The binder in this study covered a patch on an alphaproteobacterial response regulator, made up of a helical face and nearby loops, where greasy side chains lay among acidic ones. Nothing was measured in the lab: every structure and every outcome came from a prediction model.

Target sequence: MPDPDHSGVTEMSAALRILIVEDEPLIAMDMEMMLQDAGHQVVGEATTVFEVKRLLSGPQPDLACVDMQLADGSSGIDACRAILGQWPDTVVVFITANPSMIPEDFAGGHGVIPKPFSQGGFLAAIEYLCQGITDPPPDMDVPSSLQATPAFARKWQDT

Starting binder: YYYYYFFYYYNLLEPENQRRYLRLFEMIERLYRDGRFSRREYDYTMERLIAMMEAAYERQRRRR

Folding the sequences together gives this model.
């Protein structure tokens, strides 16, 4: 079997290195399992902006899944800003029960996945983002489970 | 307690959801057994799991 650090399990898509920023253990475990089953690698997890900032000294992920409400009064908006400040090329997708709380400019973020999500919906959103990251433009329509932002389209329009 | 409600919804769910939630259930049990969850974290997380399973069952019913 391929090395999980660099190889997808079997599929057409490349494996992503994914950071999970989520303070609810059940949701983090759920996302990690779905991502791993799809052939991606979860390279880090954080529950607060402080923990995110500790990870910034390490390797850059391709994608960060960032919950809007985090532990210790932390905000997903602040986590997104910290991530993009250190890793401008990392794609950030917000995970939220309340998308209306995200600023109109999305704090530079690249997409929104509403909670609750089905397994199929979550993985479709991740596949769309994966294609935009690894082999743009995506060869699928934006799934209904994802609101892609203008910042995401700009990543592949400039190349 | 949680075994009863877990398996009640587990048996009502479609196979993909059965696999999904069984893996989560087993992971929560392991985290608690290994001392990585406090009793309060275990209780909260199990209650959340069962609520997610109930919501998933309601969505299955509405697709009829």
């Amino acid at each position: 079997m391929p090395d999980p650090d660099h190889s997808g399990v079997t599929e057409m898509s490349a494996a992503l290195r994914i950071l999970i920023v989520e303070d609810e253990p059940l949701i983090a475990m759920d996302m990690e399992m779905m991502l791993q089953d799809a052939g991606h690698q979860v390279v880090g997890e954080a529950t607060t902006v402080f923990e995110v900032k500790r990870l910034l000294s390490g390797p850059q992920p391709d994608l960060a899944c960032v919950d809007m409400q985090l532990a210790d009064g932390s905000s997903g908006i602040d986590a997104c800003r910290a991530i993009l400040g250190q890793w401008p090329d990392t794609v950030v997708v917000f995970i939220t029960a309340n998308p209306s709380m995200i600023p109109e400019d999305f704090a530079g973020g690249h997409g929104v996945i509403p909670k609750p999500f089905s397994q199929g919906g979550f993985l479709a959103a991740i596949e769309y983002l994966c294609q935009g990251i690894t082999d743009p433009p995506p060869d699928m329509d934006v799934p209904s489970s994802l609101q892609a932002t203008p910042a995401f389209a700009r990543k592949w329009q400039d190349t | 307690y949680y075994y009863y409600y877990f398996f009640y919804y587990y048996n009502l769910l479609e196979p993909e959801n059965q696999r999904r939630y069984l893996r989560l259930f087993e992971m929560i049990e392991r985290l608690y057994r290994d001392g990585r969850f406090s009793r309060r974290e275990y209780d909260y997380t199990m209650e959340r799991l069962i609520a997610m399973m109930e919501a998933a069952y309601e969505r299955q019913r509405r697709r009829r």

The greasy middle of the patch comprised the target's Leu26, Met29 and Met33. Around it lay the acids Glu24, Asp30, Glu32 and Asp37, with the stretch from Pro116 to Gly120 to one side. The binder faced this surface with its second and third helices. Each mutant was made from, and compared with, the best design up to that point, called the baseline.

## Mutant 1: R20T

The R20T swap lowered predicted affinity. Arg20, in the binder's second helix, had formed a salt bridge with the target's Asp30, hydrogen-bonded to the backbone of Phe117 and rested against Gln119. Threonine is short and uncharged, so it probably could not link those sites. The mutant had no reliable docked structure and was discarded.

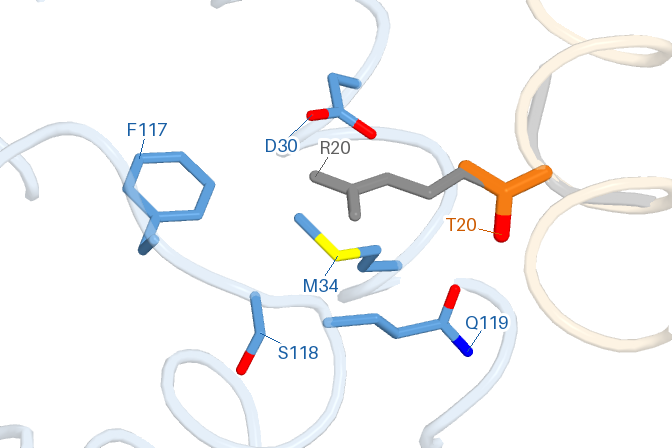
R20T overlaid on the baseline's pose near the target's Asp30, Phe117 and Gln119, with the old side chain gray, the new one orange and target residues blue. The close-ups each come from a single predicted structure, whose polar contacts are dashed; a bond that most other predictions lack is treated as absent in the text.

## Mutant 2: M27R

Predicted affinity rose with M27R. In the second helix, Met27 had lain against the target's Met29 and Met33. Arginine kept the Met29 contact and added a salt bridge to Glu32, which suggests that its hydrocarbon stem and charged tip suited this border between greasy and acidic surface.

Elsewhere, the binder's Glu16 gained a hydrogen bond to the backbone of the target's Gly120, while some contacts lapsed, including the hydrogen bond from the binder's Tyr44 to the target's Glu24. This mutant became the baseline.

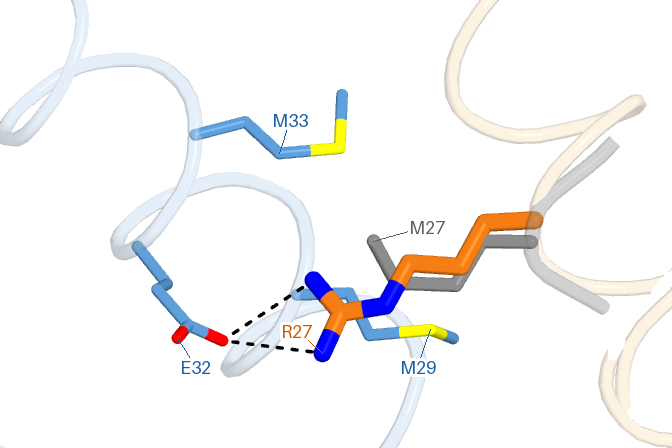
M27R beside the target's Met29, Glu32 and Met33.

## Mutant 3: L24N and L31F

Together, L24N and L31F gave lower predicted affinity. The binder's Leu24 had nestled among the target's Leu26, Met29, Asp30 and Met33, and its Leu31 had touched Met29. A polar asparagine in that largely oily seat was a plausible cause, but the bulkier phenylalanine could also have interfered. The model could not place the mutant with confidence, and neither swap was kept.

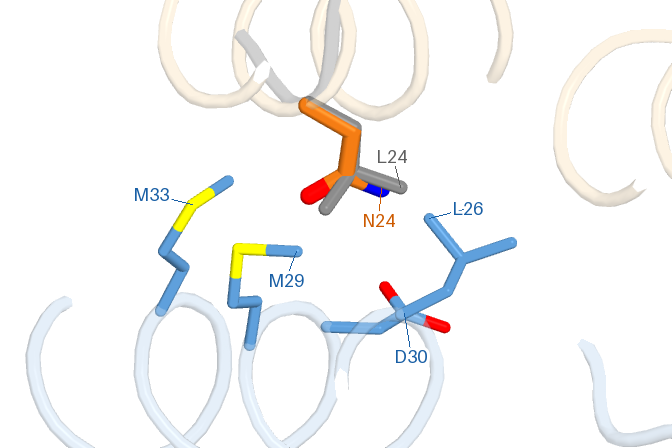
L24N overlaid on the baseline's pose among the target's Leu26, Met29, Asp30 and Met33.

## Mutant 4: R23K and R27I

Combining R23K with R27I made predicted affinity much lower. The binder's Arg23 had lain across the target's Met33 and paired with Asp37, much as Arg27 did with Met29 and Glu32. Isoleucine cannot form a salt bridge, and lysine, though positive, has less reach than arginine. Either change may have mattered, and no dependable pose emerged.

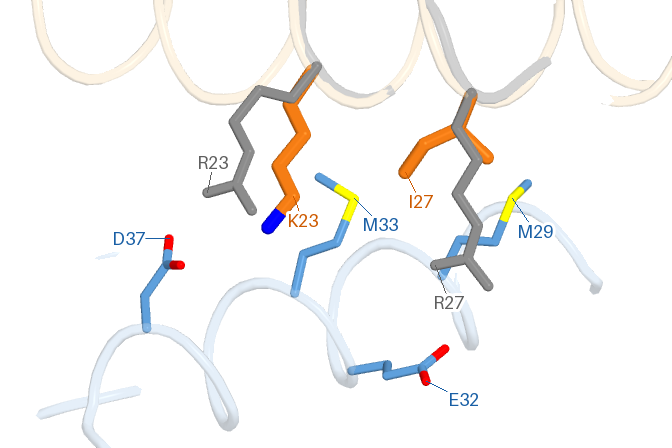
R23K and R27I overlaid on the baseline's pose near the target's Met29, Glu32, Met33 and Asp37.

## Mutant 5: R27Q and F37L

The mutant carrying R27Q and F37L fell below the baseline in predicted affinity. Glutamine removed the charge that had paired with the target's Glu32, whereas the binder's Phe37, in a loop, had only grazed the target's Pro25. Losing the charge seemed the likelier cause, although the pairing of swaps and an uncertain pose left this unsettled.

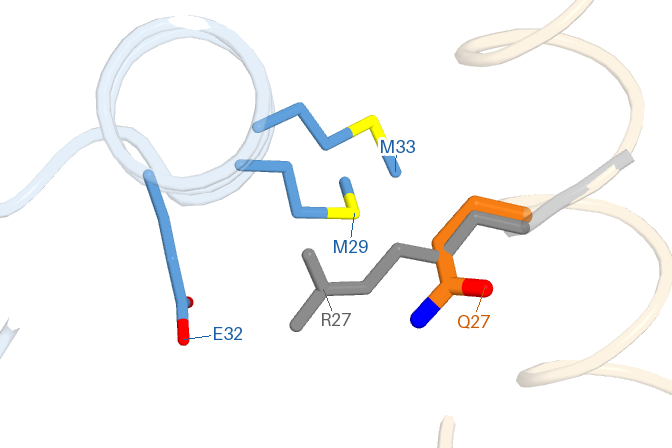
R27Q near the target's Met29, Glu32 and Met33.

## Mutant 6: R27A

On its own, R27A reduced predicted affinity. Alanine only brushed the target's Met29 and Met33, and the salt bridge to Glu32 disappeared. This isolated the contribution of the arginine side chain, though stem and charge had been removed together. Arg27 stayed in the baseline.

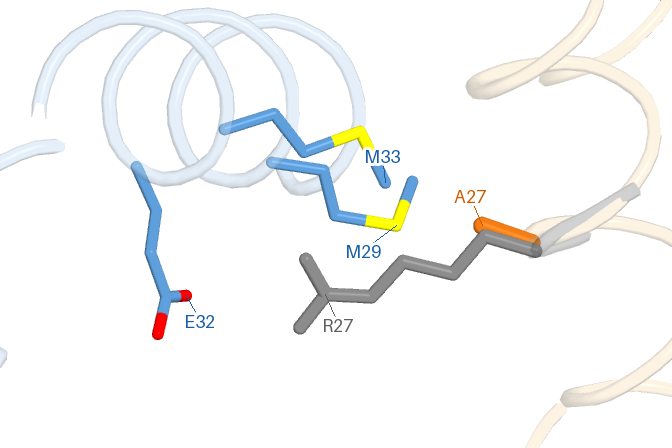
R27A facing the target's Met29, Glu32 and Met33.

## Mutant 7: R48K

R48K left predicted affinity essentially unchanged. Arg48, in the binder's third helix, had formed a salt bridge with the target's Glu24, whereas lysine made only glancing contact with Glu24 and Leu26. The binder's Tyr44 regained its hydrogen bond to Glu24, perhaps offsetting the loss. The swap was not adopted.

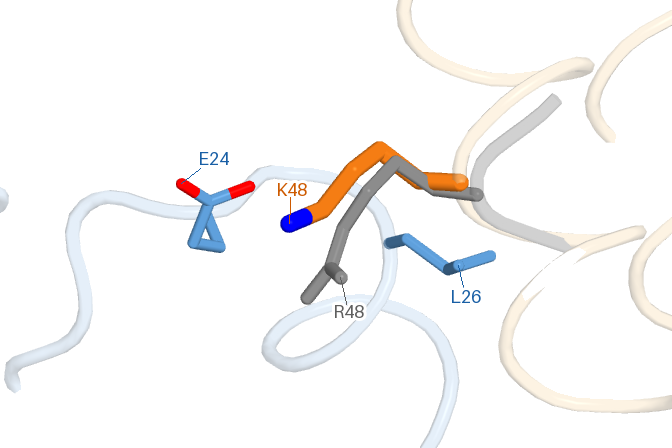
R48K next to the target's Glu24 and Leu26.

## Mutant 8: R20L and M52I

Predicted affinity dropped sharply with R20L and M52I. Leucine could supply neither of Arg20's polar links, to the target's Asp30 and Phe117 backbone. In the third helix, branched isoleucine replaced a flexible methionine that had fitted against the target's Leu26 and Ile27. The result agreed with R20T, but without a trustworthy pose or a separate test, the share due to M52I was unknown.

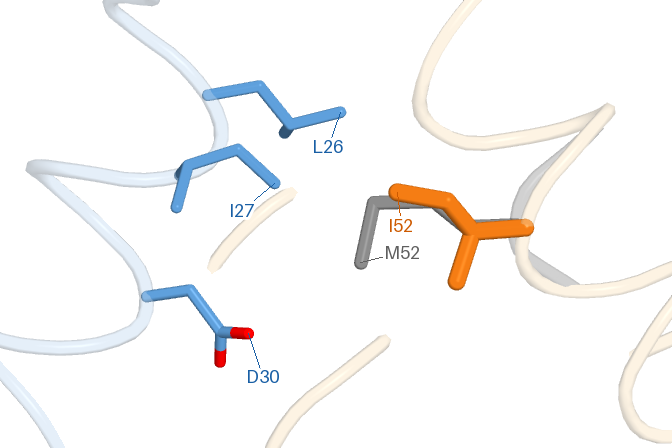
M52I overlaid on the baseline's pose near the target's Leu26, Ile27 and Asp30.

## Mutant 9: E16H and R27S

The swaps E16H and R27S yielded lower predicted affinity. Glu16, in the second helix, had leaned on the target's Gln119 and hydrogen-bonded to the Gly120 backbone. Histidine may have fitted there poorly, but serine, like alanine, lacked the length and charge to engage the target's Glu32, which could have been enough. The binding arrangement was uncertain, and the baseline stood.

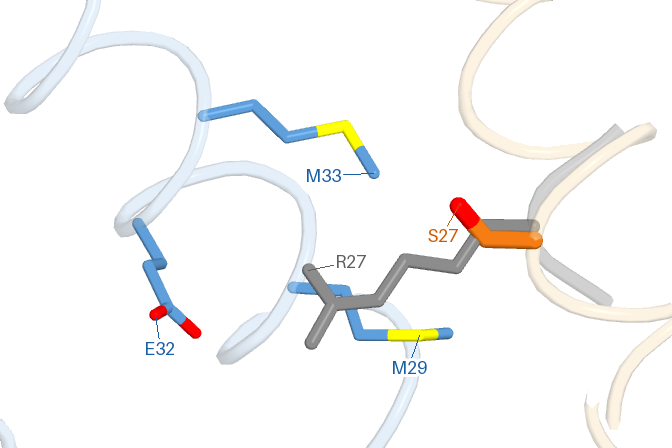
R27S near the target's Met29, Glu32 and Met33.

## Mutant 10: L31Y

With L31Y, predicted affinity stayed about level. Tyrosine rested on the target's Met29 as leucine had, and new contacts arose from the binder's Arg27 to Met33 and from its Phe37 to Met29. The position evidently had room for a ring, making L31F a less likely culprit in mutant 3. Leu31 was retained.

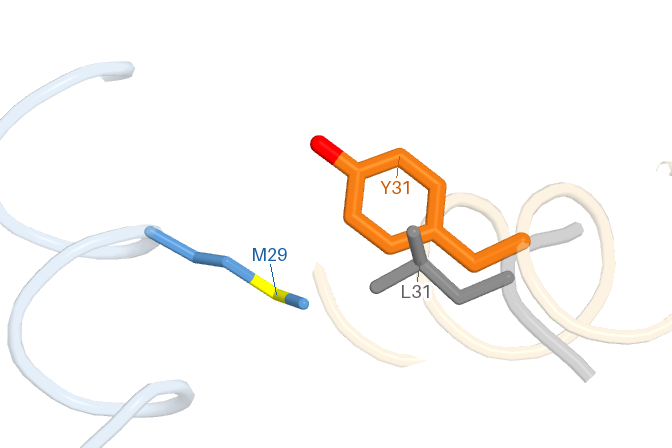
L31Y against the target's Met29.

## Mutant 11: E16Y and R20L

A large fall in predicted affinity followed E16Y and R20L. Both original binder residues had hydrogen-bonded to the target's backbone, Glu16 at Gly120 and Arg20 at Phe117. A bulky ring and a nonpolar leucine probably could not reproduce those bonds, and leucine offered nothing to the charge on Asp30. The model found no convincing pose.

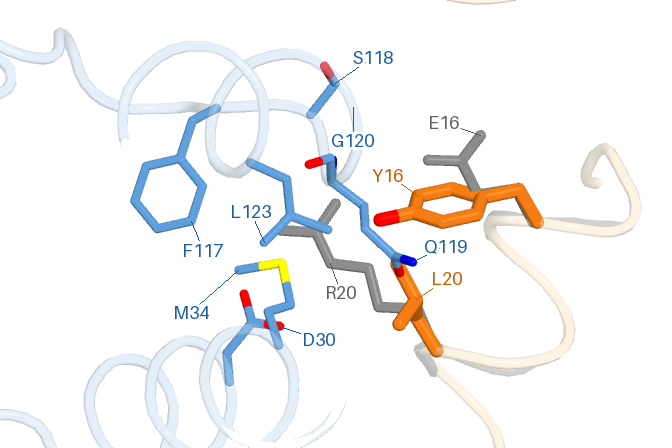
E16Y and R20L overlaid on the baseline's pose near the target's Asp30, Phe117, Gln119 and Gly120.

## Mutant 12: E16H and R20Y

Pairing E16H with R20Y left predicted affinity far lower. Both rings can form hydrogen bonds, but they are stiffer than the side chains they replaced, and tyrosine has no positive charge for the target's Asp30. The pose was again unreliable. Since Glu16 had never been changed alone, its importance remained less clear than that of Arg20.

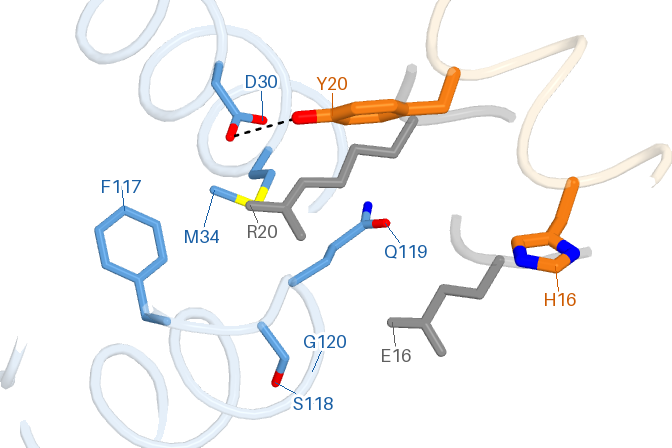
E16H and R20Y near the target's Asp30, Phe117, Gln119 and Gly120.

## Mutant 13: T45N

Predicted affinity was higher after T45N. In the third helix, Thr45 had sat against the target's Leu26, while asparagine only skimmed Pro25 and Leu26. These contacts did not explain the gain. Asn45 joined Arg27 in the new baseline.

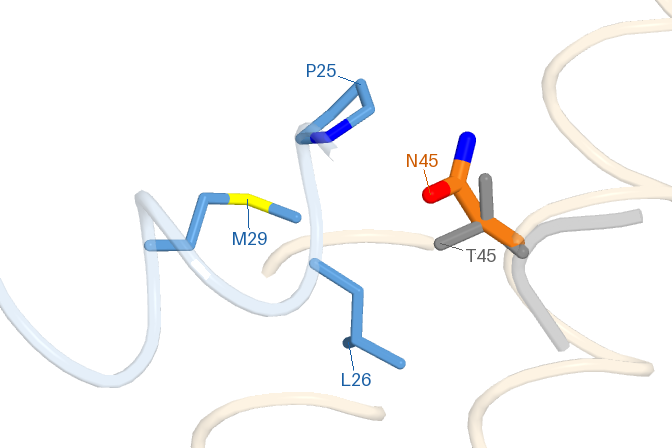
T45N near the target's Pro25, Leu26 and Met29.

## Mutant 14: Y2N and R48K

Y2N and R48K together raised predicted affinity. Position 2, in the first helix, had no persistent target contact before or after. This time Lys48 preserved the salt bridge to the target's Glu24 and also lay along Leu26 and Ile27. The binder's Leu31 and Tyr44 gained packing against Met29 and Glu24, respectively.

The closer fit may have helped, but R48K alone had been neutral on the earlier baseline, so neither swap could take sole credit. Both were carried forward.

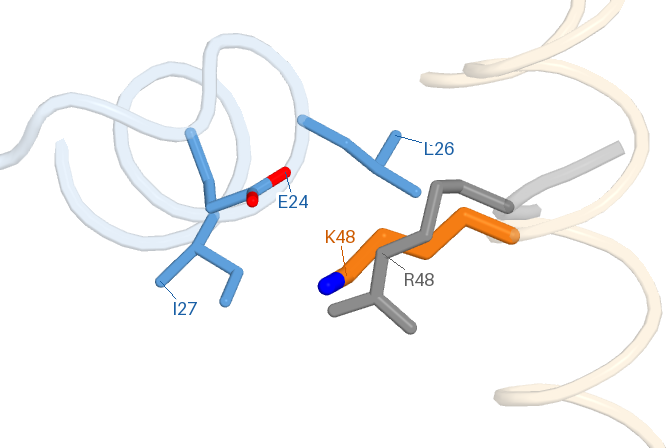
R48K beside the target's Glu24, Leu26 and Ile27.

## Mutant 15: L24A and Y44T

The L24A and Y44T mutant had much lower predicted affinity. Alanine would leave a gap where the binder's Leu24 had met the target's Leu26, Met29, Asp30 and Met33. Threonine was probably too short to replace Tyr44, which had both packed against and hydrogen-bonded to the target's Glu24. No firm pose was obtained, and the two effects could not be separated.

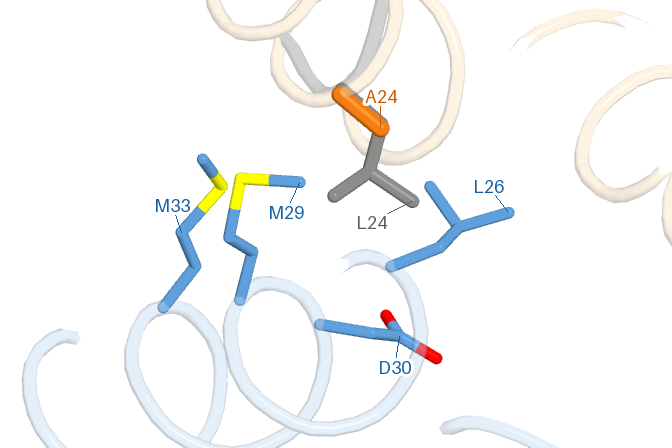
L24A overlaid on the baseline's pose among the target's Leu26, Met29, Asp30 and Met33.

## Mutant 16: A55V and R64Q

Introducing A55V and R64Q brought higher predicted affinity. Ala55, in the third helix, had made no lasting target contact, but the larger valine reached the target's Pro116. Position 64, at the binder's end, had no stable contact with either side chain. The added hydrophobic packing was the more obvious explanation, though it was not tested alone. Both swaps were kept.

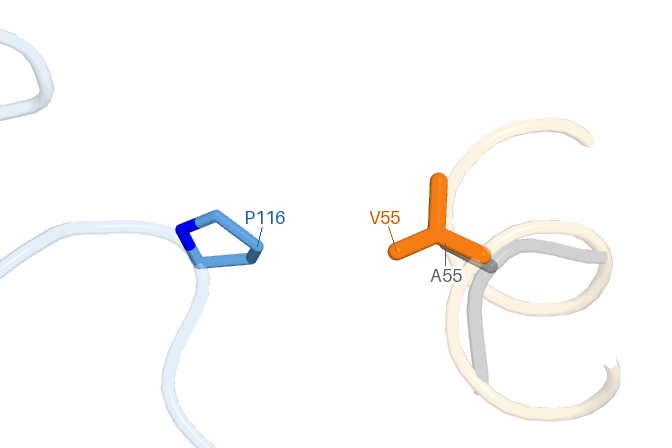
A55V against the target's Pro116.

## What the target wants from a binder

Mutant 16 was the best design overall, carrying Y2N, M27R, T45N, R48K, A55V and R64Q. Its interface was modelled with confidence, and its predicted affinity was far higher than that of the starting binder.

Final binder: YNYYYFFYYYNLLEPENQRRYLRLFERIERLYRDGRFSRREYDYNMEKLIAMMEVAYERQRRRQ

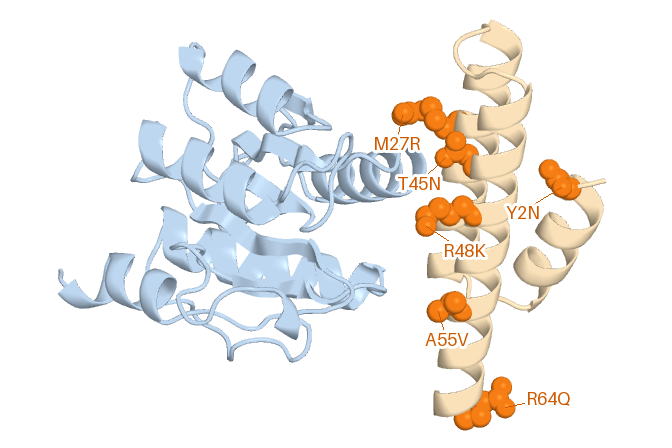
The whole final complex, with the target pale blue, the binder pale orange and side chains that differ from the start shown as orange spheres.

The predictions favored a hydrophobic center bordered by long, positive side chains. On the binder, Arg20 linked the target's Asp30 and Phe117 backbone, while Arg27 lay over Met29 and Met33 to reach Glu32. Both were supported by single swaps. Arg23, paired with Asp37, and Glu16, bonded to the Gly120 backbone, also seemed worth keeping, although each was changed only alongside another residue.

In the center, the binder's Leu24, Ile28, Leu49 and Met52 covered the target's Leu26, and position 31 accepted leucine or tyrosine against Met29. Toward the edges, the predictions favored asparagine over threonine at position 45, and the best design used Tyr44 against the target's Glu24 and Val55 against Pro116. Its Lys48 packed against Leu26 and Ile27 without a salt bridge, so that bond appeared dispensable.

Above all, the predictions argued against short or uncharged replacements for the arginines at binder positions 20 and 27. More tentatively, since the evidence came from paired swaps, they disfavored small or polar residues at position 24, rings at position 16 and a short side chain at position 44.